The target is the FMN-dependent NADH:quinone oxidoreductase of Vibrio vulnificus. Its site combines helices, strands and loops, which an 89-residue minibinder meets with its fourth and fifth helices.

Target sequence: MSRLLVLKSSILGDYSQSNKLVDEFINHFDQQQIVVRDLAQQPLPVLDFQVATALRAAGELTAEQQAIVTLSDTLIDEIKAADTLVIAAPMYNFTIPTQLKNWIDLIARAGVTFTYTEQGPKGLIEGKKAVIVTTRGGIHKDAASDIITPYLKTVLGFVGITEVEFVYAEALNMGDDFANKGLASASEHLAALTA

Starting binder: GDRERLREIFENAPRIFSEEDALAVFEMYSRGAVSQDEVNALFARLTPEQRRSFLDAFVKEVGFEAMILGQVDEASRLYAALARIDRRR

Here is the predicted structure of the unmutated complex.
Amino acid sequence: MSRLLVLKSSILGDYSQSNKLVDEFINHFDQQQIVVRDLAQQPLPVLDFQVATALRAAGELTAEQQAIVTLSDTLIDEIKAADTLVIAAPMYNFTIPTQLKNWIDLIARAGVTFTYTEQGPKGLIEGKKAVIVTTRGGIHKDAASDIITPYLKTVLGFVGITEVEFVYAEALNMGDDFANKGLASASEHLAALTA
Amino acid sequence: GDRERLREIFENAPRIFSEEDALAVFEMYSRGAVSQDEVNALFARLTPEQRRSFLDAFVKEVGFEAMILGQVDEASRLYAALARIDRRR
Repeated sequence: MSRLLVLKSSILGDYSQSNKLVDEFINHFDQQQIVVRDLAQQPLPVLDFQVATALRAAGELTAEQQAIVTLSDTLIDEIKAADTLVIAAPMYNFTIPTQLKNWIDLIARAGVTFTYTEQGPKGLIEGKKAVIVTTRGGIHKDAASDIITPYLKTVLGFVGITEVEFVYAEALNMGDDFANKGLASASEHLAALTA
Repeated sequence: GDRERLREIFENAPRIFSEEDALAVFEMYSRGAVSQDEVNALFARLTPEQRRSFLDAFVKEVGFEAMILGQVDEASRLYAALARIDRRR
């Protein structure tokens, strides 16, 4: 039975198409095997000097630095406890939401989720799959304006998550006919992943 | 300064070489105060156990900072150079 870690990142609350698609998808799974983290409702600290210093974990830590490391460890433990990550990644200003970027910055830990070897850097997370549900007002898939797809492949791959499936819901702000087709296409893709 | 501290670390190794010494060397390296050749020479003087500790300190200090700053390729090249020195023995 698949254990899911669900990351929600939409700032749009009840109007979020990415949250609706993800909720529809995860209803097919055992609810007791699902952990939901809503990054918009429970925001994470931004990578600033204090956070970076804490995550480097060199020497003795202040209580504030230890709290940051404990938070990072909690997020990493959520990944390790899951078989599949379901990540809602709506496009805001051509990229992922800020809070999803904050999550990425907190889980990329030297000696914990990646390391270095004689052959180069190596991700330390093993046996995980990711399903990315990315919503866009326009159409960006396979175009230079889609910086989300290569970015998420790169950063998830860097920590060891190399099996990454992208579900696109596009044209959502191009009129009802286009929006309905974009949502239906994404729902159909997601339904196929439950089979 | 940095040169006096590096000389002291170099003269004491391998007899005395701590994790704090390793982190200091990498901090100096990050600022350009120590060259890669100097890091390689120090590493070559270390015992196998000290080398493992040195590489662990590398990952913590240099490796993490390099990831943040988009310098992973440079860090990887230094790590690989040290790993090759370790393997030759």

All structures and outcomes here are computed predictions, untested by experiment. Each step mutates the incumbent, meaning the best design so far.

Q: For predicted binding, is F64M an improvement or a regression over the starting design?

A: An improvement, and it becomes the incumbent. In binder helix 4, Phe64 rests against target Ala52, Leu55, Arg56 and Ala110. Methionine gives up Ala52 but adds target Arg109 and Phe114, perhaps because a flexible hydrophobic chain fits this surface better than a rigid ring. Binder Ile68 also gains target Ala52, and binder Ser76 gains target Pro121.

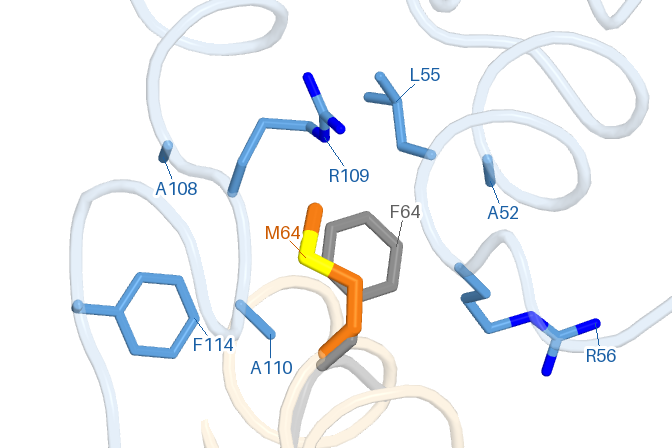
F64M beside target Leu55, Arg56, Ala110 and Phe114, with the old side chain gray, the new one orange and target residues blue. Dashes in these pictures mark polar contacts in a single prediction; a bond that most other predictions lack is treated as absent in the text.

Q: Does S76T make the modelled association less stable?

A: Yes, it becomes less stable, so serine stays. In binder helix 5, Ser76 touches target Tyr116 and Pro121, whereas threonine touches only target Gly120. The extra methyl group may be awkward to accommodate here.

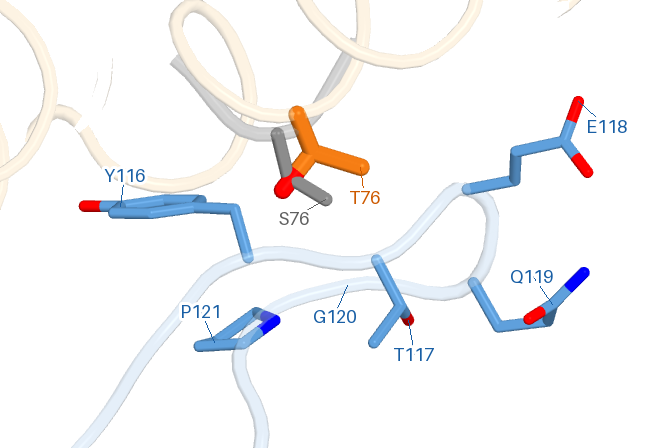
S76T beside target Tyr116, Gly120 and Pro121.

Q: Could Y79V give the binder a tighter hold on the target?

A: No, the predicted hold is far looser. Binder Tyr79, in helix 5, lies against target Tyr116 and Thr117; with valine, no reliable bound arrangement emerges. Valine is probably too short to replace the ring's broad surface.

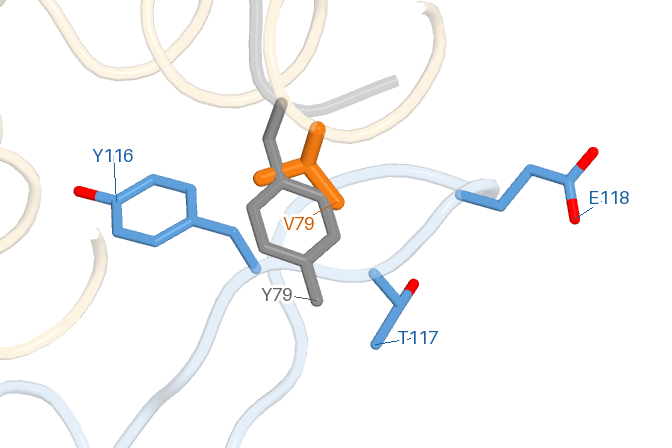
Y79V beside target Tyr116, Thr117 and Glu118.

Q: Where does E61I stand relative to the incumbent in predicted binding?

A: Far behind. Binder Glu61, in helix 4, forms a salt bridge with target Arg56 and touches target Ala58. Isoleucine cannot pair charges, and the variant cannot be placed with confidence. A short, branched hydrophobic group may suit this polar spot poorly.

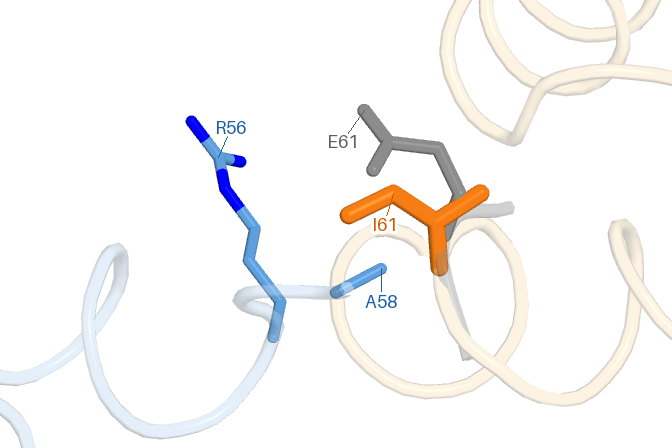
E61I beside target Arg56 and Ala58.

Q: Does Q71D enhance binding to the target?

A: No, it reduces predicted binding. Neither side chain at this helix 5 position keeps a steady target contact, though binder Ser76 loses target Tyr116 and Pro121. The effect seems indirect, and the contacts do not show how it arises.

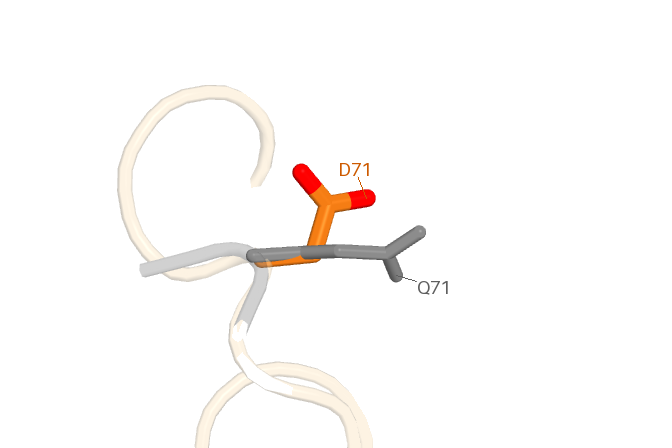
Q71D, with no target residue near enough to draw.

Q: Is V59D an improvement or a regression over the incumbent?

A: A large regression in predicted binding. Binder Val59, in helix 4, sits against target Ala110, while the aspartate variant finds no dependable placement. Burying a charge against a methyl group is probably costly.

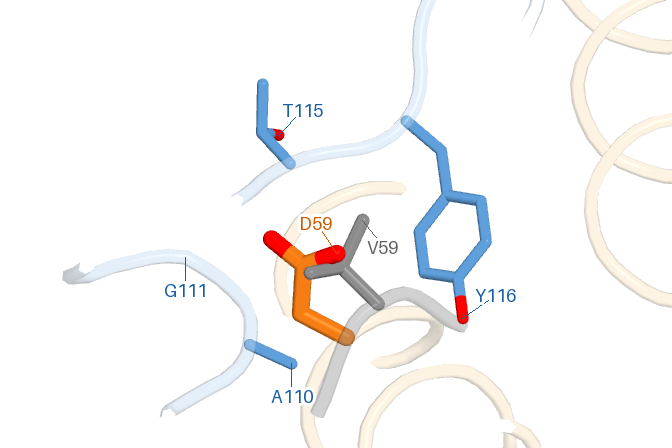
V59D beside target Ala110, Gly111, Thr115 and Tyr116.

Q: Does E61I+Y79H make the association less stable?

A: Yes, the modelled association is much less stable. Binder Ile61 keeps target Ala58 but loses the salt bridge to target Arg56, while histidine keeps tyrosine's contacts with target Tyr116 and Thr117. Binder Met64 loses target Phe114, although binder Glu65 and Arg87 gain packing against target Arg56 and Glu118, respectively. E61I is already damaging alone, so histidine's share is unknown.

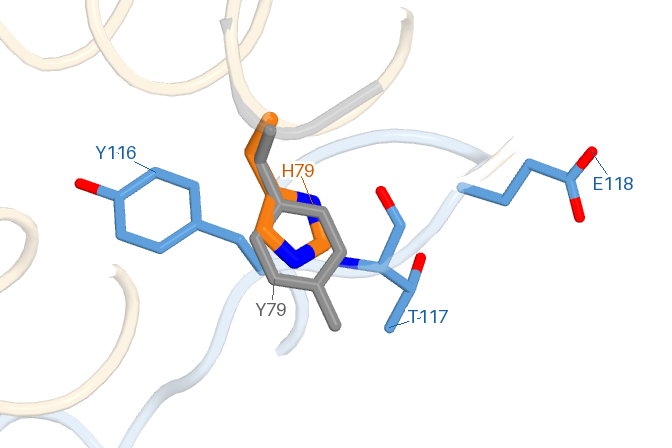
Y79H beside target Tyr116, Thr117 and Glu118.

Q: Could V59I+E61R give the binder a tighter hold?

A: Yes, the predicted hold is tighter, and both mutations join the incumbent. Binder Ile59 keeps valine's contact with target Ala110. Binder Arg61 lies against target Arg56, replacing a salt bridge with neighbouring like charges. Arginines can stack despite their charge, which may make this tolerable, but neither mutation can be credited separately.

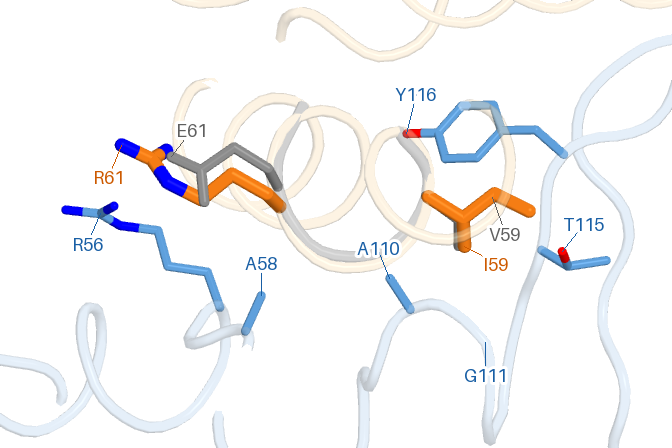
V59I+E61R beside target Arg56, Ala58, Ala110 and Tyr116.

Q: Where does E19R stand against the incumbent in predicted binding?

A: Ahead, so it is carried forward. In binder helix 2, Glu19 only grazes target Ala58 and Gly59. Arginine donates a hydrogen bond to the backbone of that Ala58, and its longer reach plausibly helps secure the loop. Binder Ile59 also gains target Tyr116, and binder Lys60 gains target Ala58.

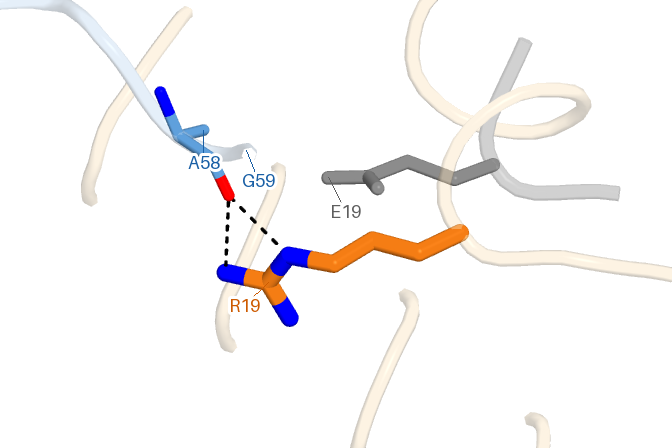
E19R beside target Ala58 and Gly59.

Q: Does R88E enhance binding?

A: No, predicted binding is essentially unaltered, and the incumbent stays. Neither side chain at this binder loop position steadily touches the target, which may be why reversing the charge matters little. Binder Ser76 loses target Pro121 without evident cost.

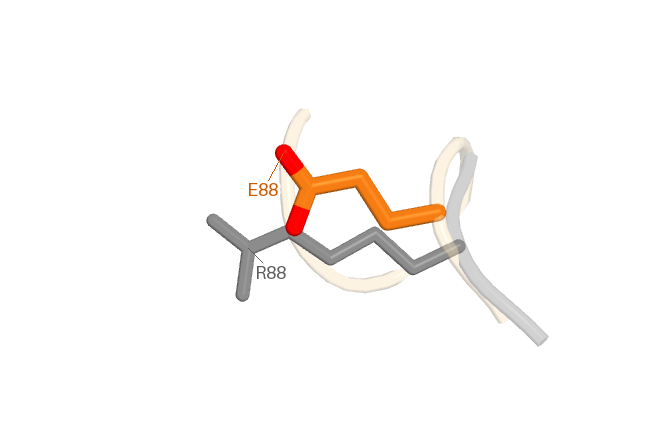
R88E, with no target residue within drawing range.

Q: In predicted binding, is I59Y an improvement or a regression?

A: A large regression. Binder Ile59 fits against target Ala110 and Tyr116, but tyrosine leaves the binder without a trustworthy position. Its ring is probably too bulky for a space that accepts valine or isoleucine.

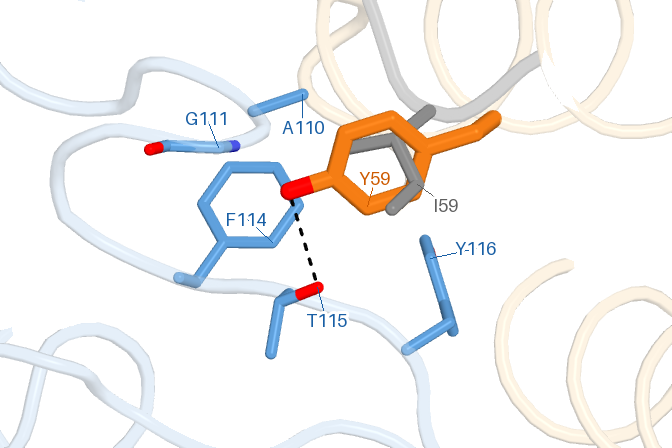
I59Y beside target Ala110, Phe114 and Tyr116.

Q: Does M64E destabilize the association?

A: Yes, predicted stability falls sharply. In the incumbent, Met64 contacts target Leu55, Arg56, Ala108, Arg109, Ala110 and Phe114. Of these, glutamate keeps Leu55, Arg56 and Ala110, adding a hydrogen bond to the Ala110 backbone. Binder Glu65 gains a salt bridge to target Arg56, but binder Ile59 and Ser76 lose target Tyr116 and Pro121, respectively. The new polar bonds apparently cannot repay lost packing and a partly buried charge.

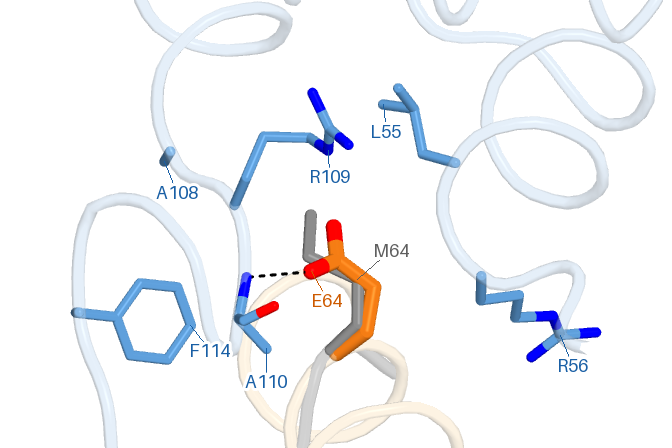
M64E beside target Leu55, Arg56, Ala110 and Phe114.

Q: Could G63V tighten the binder's hold?

A: No, the expected hold is much looser. In binder helix 4, the backbone of Gly63 hydrogen-bonds to target Tyr116; with valine, no convincing complex forms. Such a close approach probably leaves no room for a branched side chain.

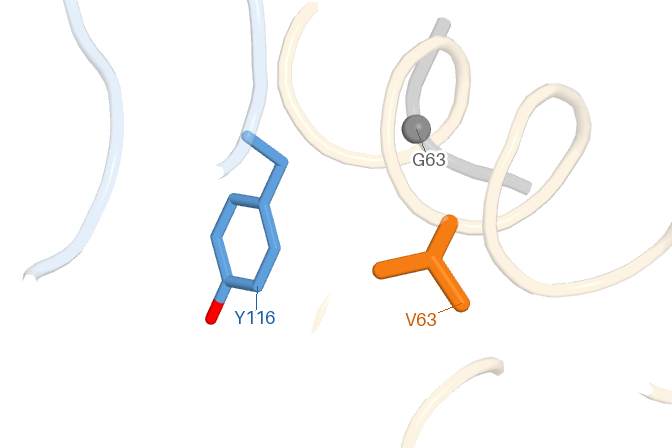
G63V beside target Tyr116.

Q: Where does M64E+A83N stand relative to the incumbent?

A: Far behind in predicted binding. Binder Met64 normally covers the patch around target Leu55 and Phe114, and binder Ala83, in helix 5, touches target Glu118. The double mutant's placement is uncertain. Since M64E alone does great harm, this says little about asparagine.

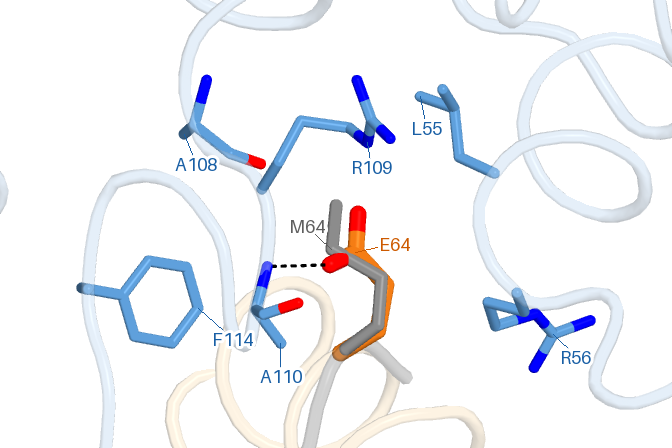
M64E, from the M64E+A83N pair, beside target Leu55, Arg109 and Phe114.

Q: Does M67Y+Y79H enhance binding?

A: No, it greatly reduces predicted binding. Binder Met67, in helix 4, nestles against target Phe114 and Phe158, and binder Tyr79 against target Tyr116 and Thr117. The variant has no reliable docked position. Tyrosine may crowd the phenylalanines, but neither mutation is tested alone.

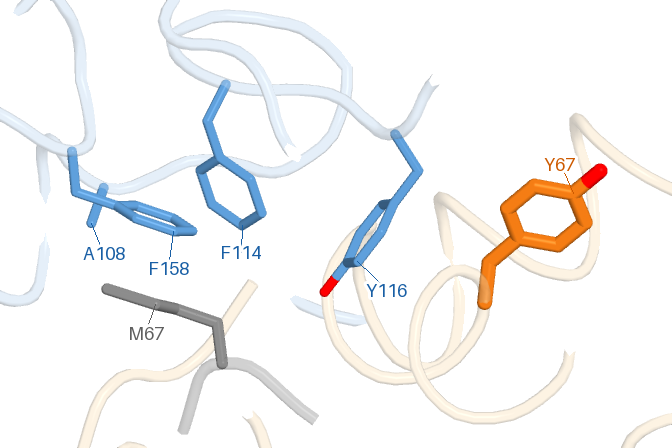
M67Y, laid onto the earlier design's pose, beside target Phe114, Tyr116 and Phe158.

Q: Is R87T an improvement or a regression?

A: A regression in predicted binding. Binder Arg87, in helix 5, forms a salt bridge with target Glu118, whereas short, neutral threonine makes no lasting contact. The missing charge pair is a likely cause, though binder Ser76 also loses target Pro121.

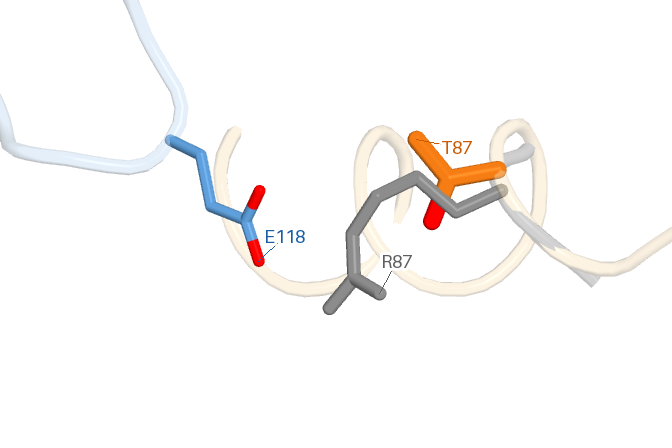
R87T beside target Glu118.

Q: Does I59S+K60D make the association less stable?

A: Yes, it is predicted to be far less stable. Where binder Ile59 presses on target Ala110 and Tyr116, serine merely brushes target Ala110, Gly111 and Thr115. Binder Asp60 keeps lysine's contact with target Ala58, but binder Arg19 and Leu23 lose theirs, and binder Arg61 no longer holds its charge near target Arg56. New contacts from binder Phe58 to target Tyr116 and binder Glu65 to target Arg56 do not compensate. Lost hydrophobic bulk may matter, but either mutation could be responsible.

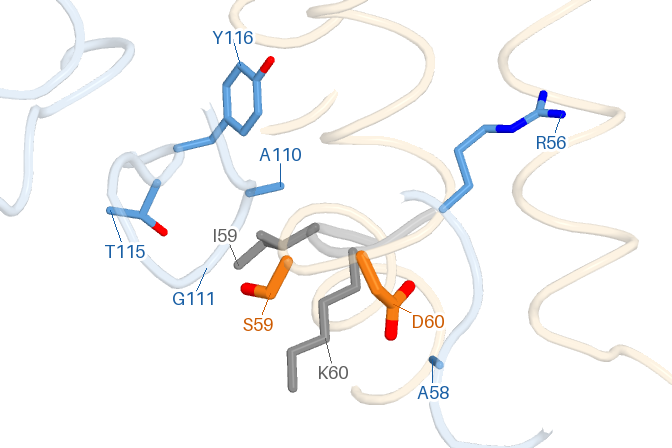
I59S+K60D beside target Arg56, Ala58, Ala110 and Tyr116.

The best design overall carries E19R+V59I+E61R+F64M. It is predicted to bind far better than the start, with a confidently modelled interface.

Final binder: GDRERLREIFENAPRIFSREDALAVFEMYSRGAVSQDEVNALFARLTPEQRRSFLDAFIKRVGMEAMILGQVDEASRLYAALARIDRRR

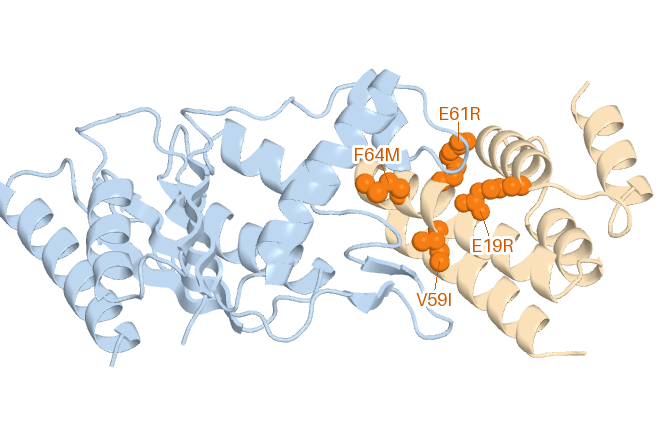
The whole final complex, with the target pale blue, the binder pale orange and the side chains that differ from the start as orange spheres.

The predictions favor a closely fitted hydrophobic centre on binder helix 4: flexible Met64 against target Leu55, Ala110 and Phe114, a medium branched side chain such as Ile59 against target Ala110, and Gly63 allowing a backbone hydrogen bond to target Tyr116. Binder Met67 meets target Phe114 and Phe158, though its importance is not isolated. On binder helix 5, they favor small Ser76 and aromatic Tyr79 around target Tyr116.

At the edges, they favor long polar side chains: binder Arg19 reaching the backbone of target Ala58, binder Arg87 pairing with target Glu118, and glutamate or arginine at binder position 61 beside target Arg56, with arginine introduced only alongside V59I.

The binder changes they advise against are negative charge at 59 or 64, a large ring at 59, branching at 61, 63 or 76, aspartate at 71, and short replacements at 79 or 87.